Interviewer: A tyrosine projects from a helix beside a largely hydrophobic patch on the target, a glutathione transferase from Endopterygota.

The target sequence: VNYQHCVPTLVDNGFSLWESRAILAYLVEKYGKDDALYPKDPENRARVNQMLYFDMGTLYQRFAEYYYPAIFAKAPFSPDGFKKMEDAVGFLNTGLEGRKFAAGDTLTIADMALVATVATYDVFKFDFSKYPNVTRWYESCKKTISGYDEINQKGADEFFAKFGAVLNQ

The starting design, a minibinder: MEPEILRVIPHGKRAIVVYRLDGRLFATVRRRTAEDDKFKDKDVPLSPHAIAVLALLSQLDDDDDDDDDDDVIEIELN

Co-folded model of the target and the binder:
Amino acid sequence: VNYQHCVPTLVDNGFSLWESRAILAYLVEKYGKDDALYPKDPENRARVNQMLYFDMGTLYQRFAEYYYPAIFAKAPFSPDGFKKMEDAVGFLNTGLEGRKFAAGDTLTIADMALVATVATYDVFKFDFSKYPNVTRWYESCKKTISGYDEINQKGADEFFAKFGAVLNQ
Amino acid sequence: MEPEILRVIPHGKRAIVVYRLDGRLFATVRRRTAEDDKFKDKDVPLSPHAIAVLALLSQLDDDDDDDDDDDVIEIELN
């Protein structure tokens, strides 16, 4: 079903799909009551897709590149890796200028992906004080996403409980 | 092997159930029961990717599909 052993992997009545951001899109299109979380309008959808790819290729990627070698291989932290994370958060901060959410005025799956990444940065003690648009956006997500405390916050806390000792090495 | 339920997240008429089977972690969505509100969750360290998918499941509105219980969504988490 998942020949790359990628997680998460969805199986839906025999249909299998990996890559979390593709799973998010699939779930909204198949099970959502409307298109609010993944708009069908081409320009709005393009903006959502842009931010999903930004999460995958930049924001999440740079967190993983900095922390995962230290967590899983006991490698020293890269001297440039933290600055690359700061740059990525700065790109997000700029992209949020004048917007309540990542792709516009309302919550979309771009926010769902990005806030999972930002919550991970947060529990690993990233300092957001220089990024006021990210701070404002992050608080908006916390207030808007149903189940944020029980799922998003709890999940980030549990991830840090398992891997956060890396900060003391 | 019988699944070990680790976490139950009620949402509307449904619940997201995180369980372990044969050492692997999964999530599924099923009809909510009264026992779900009392379940004592266990720690389940999940990747940020898995968390985003579970959060989306909780965000979706599913309270109008009482007769469509044969939908089988299963998500391997780790």
């Amino acid at each position: 079903v998942n020949y790359q052993h990628c997680v998460p992997t969805l199986v839906d009545n025999g249909f299998s799909l990996w890559e979390s951001r593709a799973i998010l899109a699939y779930l909204v299109e198949k099970y959502g009551k409307d298109d609010a979380l993944y708009p069908k309008d081409p320009e709005n959808r393009a903006r959502v897709n842009q931010m999903l790819y930004f999460d995958m290729g930049t924001l999440y990627q740079r967190f993983a590149e900095y922390y995962y070698p230290a967590i899983f291989a006991k490698a020293p932290f890269s001297p440039d890796g933290f600055k690359k994370m700061e740059d990525a958060v700065g790109f997000l901060n700029t992209g949020l200028e004048g917007r309540k959410f990542a792709a516009g005025d309302t919550l979309t799956i771009a926010d769902m992906a990005l806030v999972a990444t930002v919550a991970t940065y947060d529990v690993f003690k990233f300092d957001f004080s220089k990024y006021p648009n990210v701070t404002r956006w992050y608080e908006s997500c916390k207030k808007t996403i149903s189940g944020y405390d029980e799922i998003n916050q709890k999940g980030a806390d549990e991830f840090f409980a398992k891997f956060g000792a890396v900060l003391n090495q | 092997m019988e699944p070990e339920i680790l976490r139950v997240i009620p949402h509307g008429k449904r619940a997201i159930v995180v369980y372990r089977l044969d050492g692997r972690l999964f999530a599924t969505v099923r009809r909510r029961t009264a026992e779900d509100d009392k379940f004592k969750d266990k720690d389940v360290p999940l990747s940020p990717h898995a968390i985003a998918v579970l959060a989306l499941l909780s965000q979706l509105d599913d309270d109008d599909d009482d007769d469509d219980d044969d939908d089988v969504i299963e998500i391997e988490l780790n």

How does the binder meet that tyrosine?

Designer: Target Y60 touches the start of the binder's second helix, which lies along the patch, while the binder's fourth strand pairs with target T9 and V11. All structures and outcomes here are model predictions, untested by experiment.

Interviewer: The first round makes the binder replacements V44I/E76G. Loop residue V44 grazes target E158, and strand residue E76 pairs its backbone with target T9.

Designer: The pair is computed to be unfavorable, so the start remains the best design so far. Both contacts survive and explain little, though glycine's flexibility may loosen the strand.

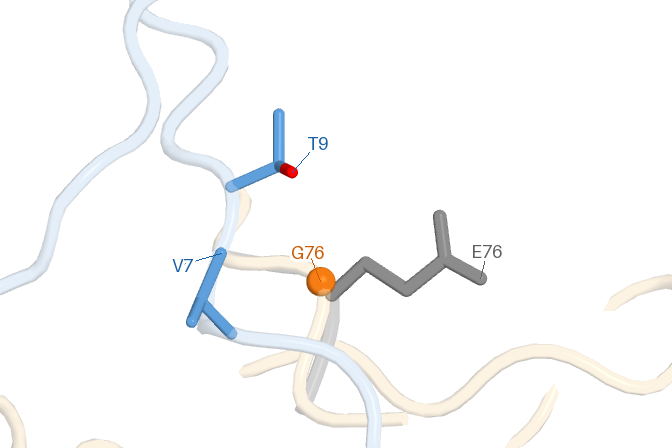
E76G beside target V7 and T9, with the old side chain gray, the new one orange and target residues blue. In every panel, a dashed line is a polar contact in that particular model; only those that persist from model to model count as bonds in the text.

Interviewer: What about R7Q/A50K? R7, on the first strand, forms a salt bridge with target E158, hydrogen-bonds to the E150 backbone and lies against the like-charged K154. Helix residue A50 brushes target P8.

Designer: That is predicted to be severely damaging and is dropped. Q7 keeps only a hydrogen bond to target E158, and K50 finds no stable partner. The lost charge pairing may matter, but so may the bulkier lysine.

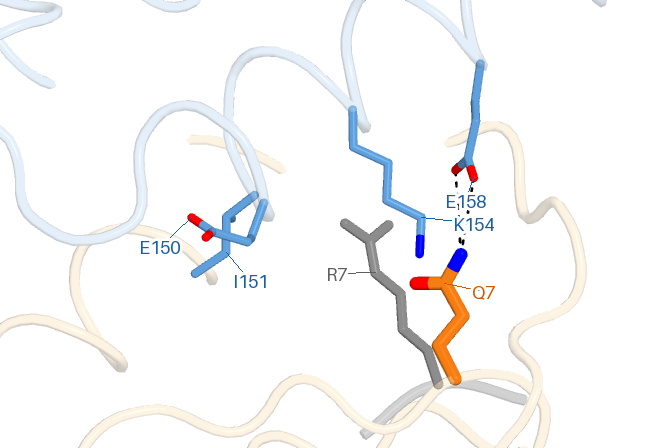
R7Q with target E150, I151, K154 and E158.

Interviewer: D41Q/D61W changes two loop aspartates. D41 has a salt bridge to target K154, and D61 rests against target K33.

Designer: The change is computed to be unfavorable, and the start stands. Q41 loses steady contact, W61 lies on target Y31, and binder D63 loses its bridge to K33. The target's lysines probably prefer acidic neighbors.

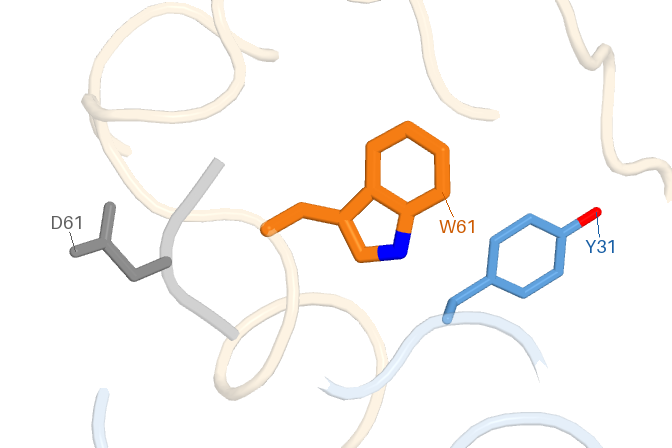
D61W near target Y31, with the old binder overlaid on the new pose.

Interviewer: And I51R/I75V? In the helix, I51 sits against target I151 and G155; in the strand, I75 touches target L10.

Designer: They are predicted to be tolerated, with no real gain, so neither is kept. R51 hydrogen-bonds to target T120 and the A116 backbone and lies along N152, G155 and A156. V75 still touches L10. The new bonds may be offset by the smaller valine or by binder P48 leaving target F159.

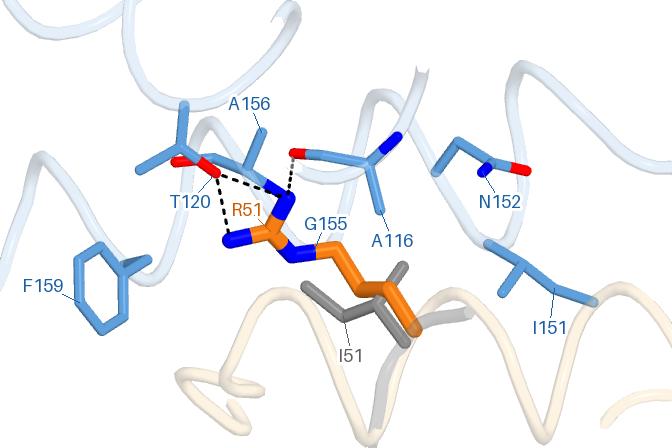
I51R among target A116, T120, I151, N152, G155 and A156.

Interviewer: Take P48A/L54F, both in the helix. P48 nestles against target Y60, A116, T120 and F159, while L54 skims target I151.

Designer: The model computes this to be unfavorable, leaving the start in place. A48 reaches only Y60 and A116, and F54 remains peripheral. Proline suits the beginning of a helix and may fill this hollow better.

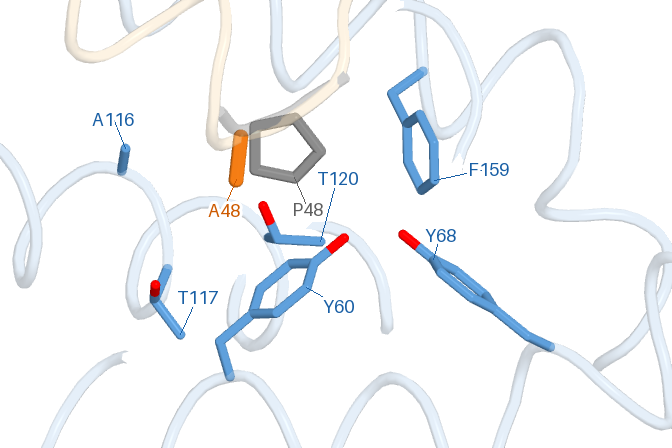
P48A with target Y60, A116, T120 and F159.

Interviewer: In V53G/N78F, helix residue V53 starts against target S20 and I23, and the terminal N78 hardly reaches target V7.

Designer: Heavy damage is predicted, and both are discarded. G53 merely grazes target L24, while F78 settles on target H5 and C6. Glycine likely leaves a gap and weakens the helix, beyond anything the new terminal contact repays.

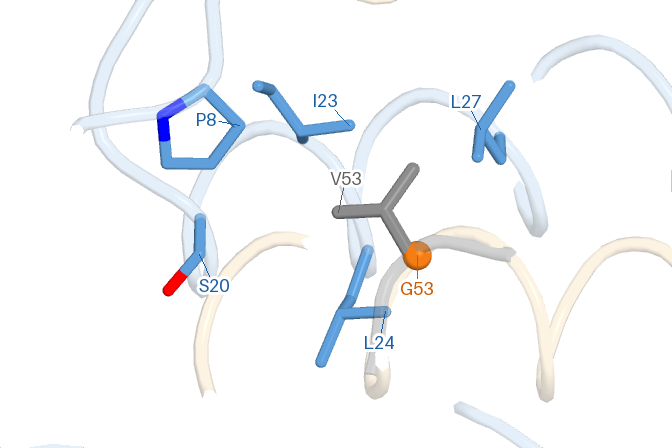
V53G with target S20, I23 and L24.

Interviewer: How does I51R/L56V fare? I51 lies on target I151 and G155, and L56, farther down the helix, contacts target L24, L27, V28 and I109.

Designer: This is computed to be favorable and becomes the best design so far. R51 again bonds to target T120 and the A116 backbone. V56 touches target L24, L27 and M112, and binder A52 and V53 now meet L24. A shorter side chain may let the helix seat better. Arginine brought no net gain alongside I75V, so the benefit may depend on this pairing.

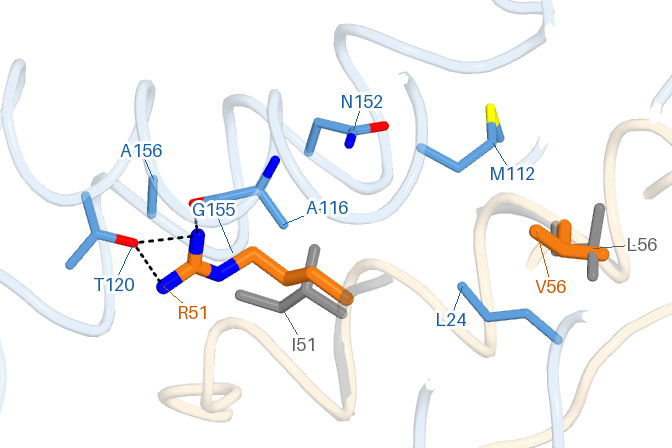
I51R/L56V with target L24, M112, A116, T120 and G155.

Interviewer: From that design comes R51A/V56A. R51 holds target A116 and T120, and V56 covers L24, L27 and M112.

Designer: It is predicted to be strongly damaging, so R51 and V56 stay. A51 touches only target I151 and A56 only M112, and binder R7 and D41 lose their salt bridges. Alanine seems too small at one or both positions.

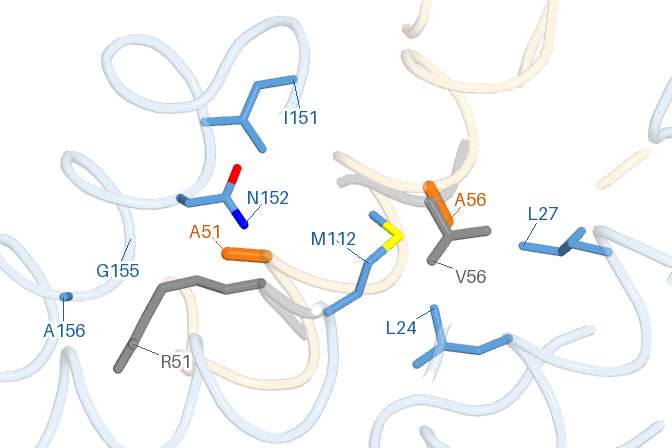
R51A/V56A with target L24, L27, M112 and I151.

Interviewer: Consider L46F/R51K. Loop residue L46 brushes target G155 and F159, and R51 bonds to A116 and T120.

Designer: The result is computed to be highly unfavorable and is set aside. F46 only skims F159. K51 bonds to the target G155 backbone, giving up A116 and T120. Positive charge alone may not substitute for arginine's longer, branched tip, though phenylalanine could share the blame.

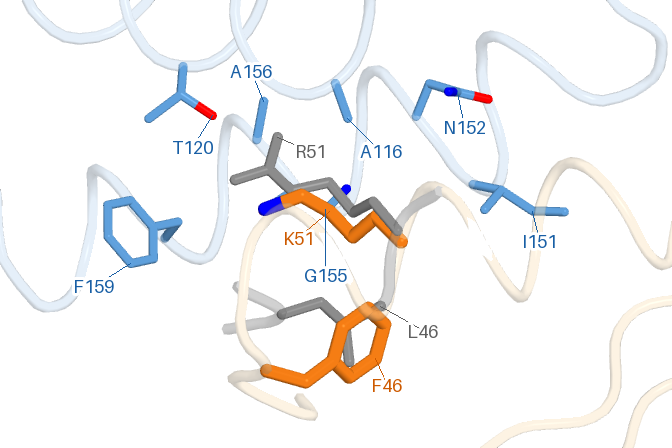
L46F/R51K with target A116, T120, G155, A156 and F159.

Interviewer: What happens with D41Y/P48Y? D41 pairs with target K154, and P48 now contacts target Y60, A116 and T120.

Designer: These are predicted to be very damaging, and neither carries forward. Y41 trades the salt bridge for contact with K154 and a hydrogen bond to target E158. Y48 bonds to target R21 but leaves T120. Both alanine and tyrosine lose T120, which suggests that proline's shape fits here.

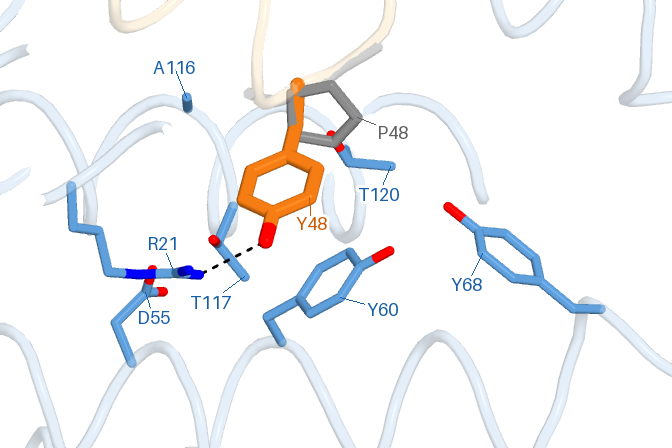
P48Y with target R21, Y60, A116 and T120.

Interviewer: Now A52W/I73F. A52 faces target L24 from the helix, and I73 meets target Y31 from the strand.

Designer: Computed to be sharply unfavorable, this pair also goes. W52 hydrogen-bonds to target S20 and spreads over R21, L24, D55, A113 and A116, while F73 adds target D12 and L27. But binder H49 loses its hydrogen bonds to S20 and Y60, and binder V72 its backbone pairing with target N13. The large rings probably displace their neighbors.

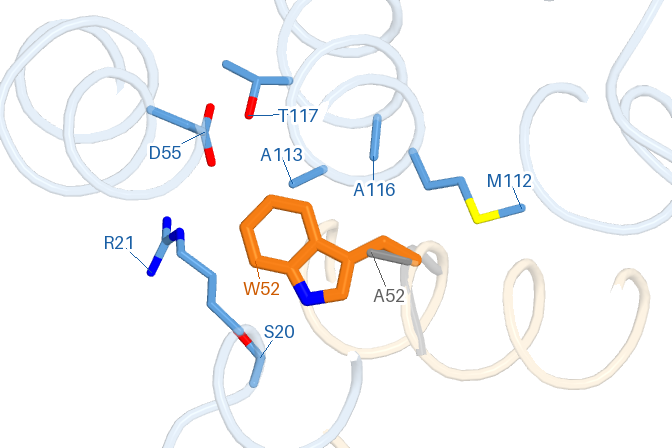
A52W with target S20, R21, D55, A113 and A116.

Interviewer: With K42F/E76N, loop residue K42 begins at the fringe of target E158, and E76 touches target V7 while pairing with T9.

Designer: The prediction is that this is damaging, so nothing changes. F42 stays marginal. N76 keeps the pairing but loses V7, and binder V72 parts from target N13. Asparagine may be too short or a poor fit for a strand.

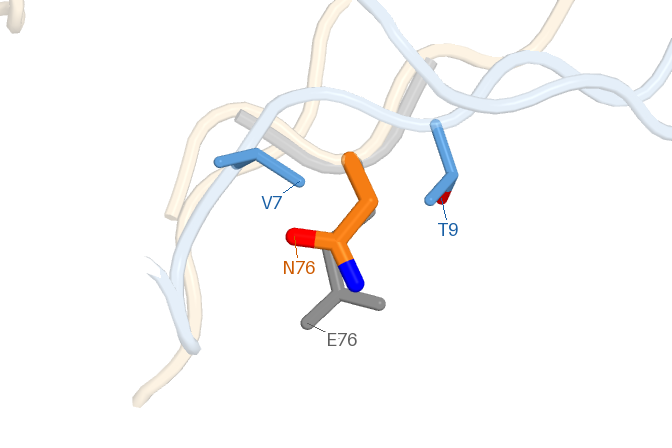
E76N with target V7 and T9.

Interviewer: And P45T/H49E? Loop residue P45 lies on target E158 and K162. Helix residue H49 touches target P8, S20 and Y60, hydrogen-bonding to the latter two.

Designer: This round is predicted to be advantageous, and both replacements join R51 and V56 in the best design so far. T45 contacts target F159 and K162, and binder P48 regains F159. E49 keeps the same neighbors but bonds only to Y60. The loop may settle better, or glutamate may suit the helix's positive starting end; the two effects aren't separated.

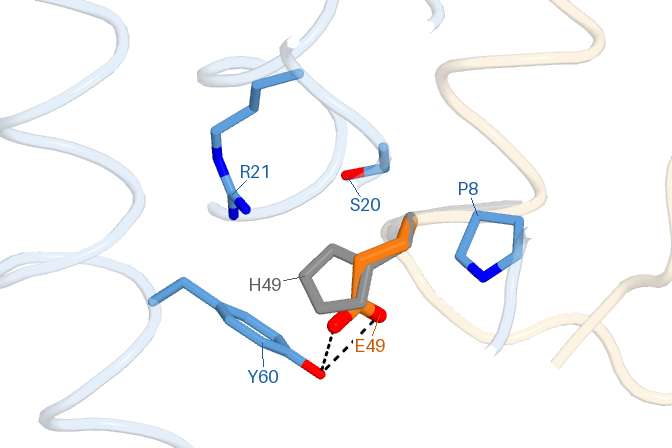
H49E with target P8, S20, R21 and Y60.

Interviewer: What of D43P/A55S? D43, in the loop, has no lasting target contact, and helix residue A55 grazes target M112, I151 and N152.

Designer: They are predicted to be tolerated, about level, and aren't adopted. P43 stays out of contact and S55 brushes M112 and I151. These positions probably contribute little directly.

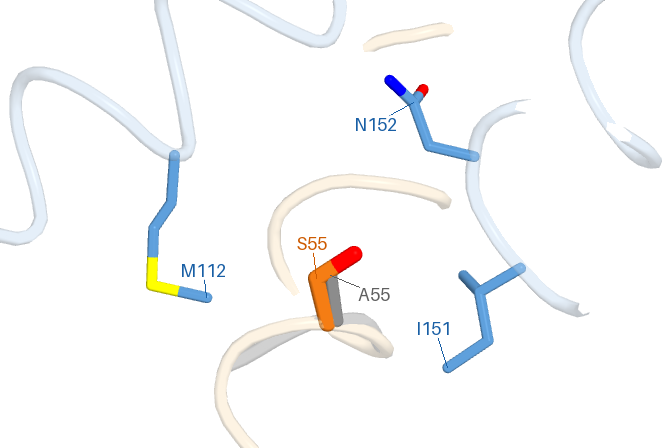
A55S with target M112, I151 and N152.

Interviewer: E74I/E76L alters the strand, where E74 pairs with target V11, and E76 pairs with T9 and touches V7.

Designer: It is computed to be neutral, so the glutamates stay. Those contacts all persist, although binder I75 slips off target L10. Backbone bonds need no particular charge, and both new residues plausibly sit comfortably in a strand.

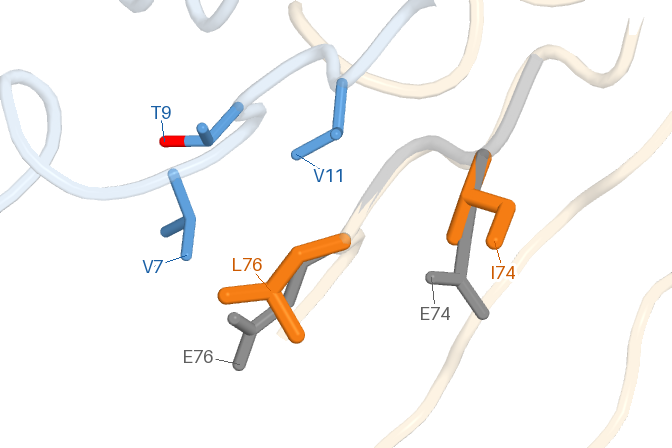
E74I/E76L with target V7, T9 and V11.

Interviewer: Then L54Y/E74S. L54 skims target I151, and E74 pairs with target V11.

Designer: That is predicted to be badly damaging and is rejected. Both contacts remain, but binder D61 loses target K33 and binder E76 loses V7. Local contacts don't explain so large a drop. Both aromatics tried at 54 appear in poorer designs, though never as lone replacements.

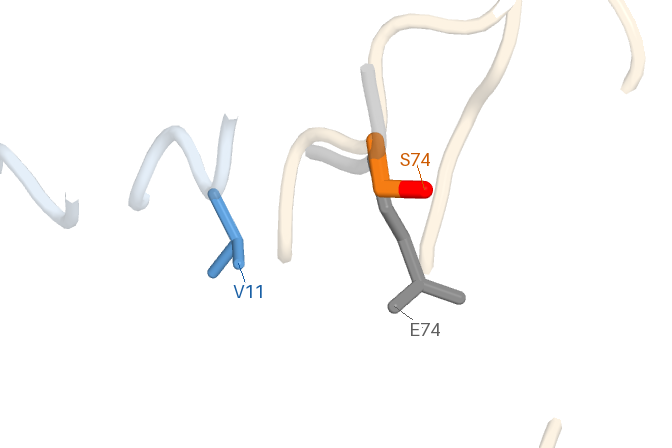
E74S with target V11.

Interviewer: Which design is best overall?

Designer: The one with P45T/H49E/I51R/L56V, which is computed to be favorable relative to the start and has a confidently predicted interface.

Its sequence: MEPEILRVIPHGKRAIVVYRLDGRLFATVRRRTAEDDKFKDKDVTLSPEARAVLAVLSQLDDDDDDDDDDDVIEIELN

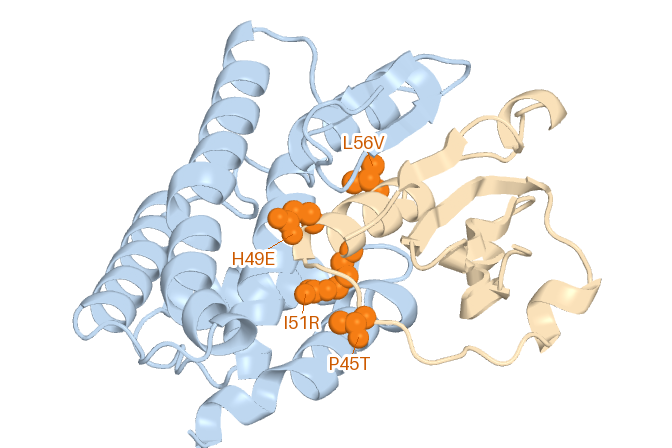
The final complex, with the target pale blue, the binder pale orange and side chains that differ from the start as orange spheres.

Interviewer: What does this target want from a binder?

Designer: The predictions favor a closely fitting helix. It has proline at 48 against target Y60, A116, T120 and F159, glutamate at 49 bonding to Y60, and arginine at 51 reaching T120 and the A116 backbone. Compact side chains at 52, 53 and 56, followed by leucines at 57 and 60, cover the patch around target L24 and L27. Just before the helix, threonine at 45 meets target F159 and K162.

Around the rim they favor complementary charges: binder R7 for target E158, D41 for K154, and D61 and D63 for K33. Binder positions 74 and 76 pair with the target's strand through the backbone and accept either glutamate or branched hydrophobic residues.

Because the replacements come in pairs, the warnings are inferences. The predictions argue against removing those salt bridges, large aromatics at 48, 52 or 54, glycine at 53, alanine or lysine at 51, alanine at 48 or 56, and glycine or short polar residues in the pairing strand.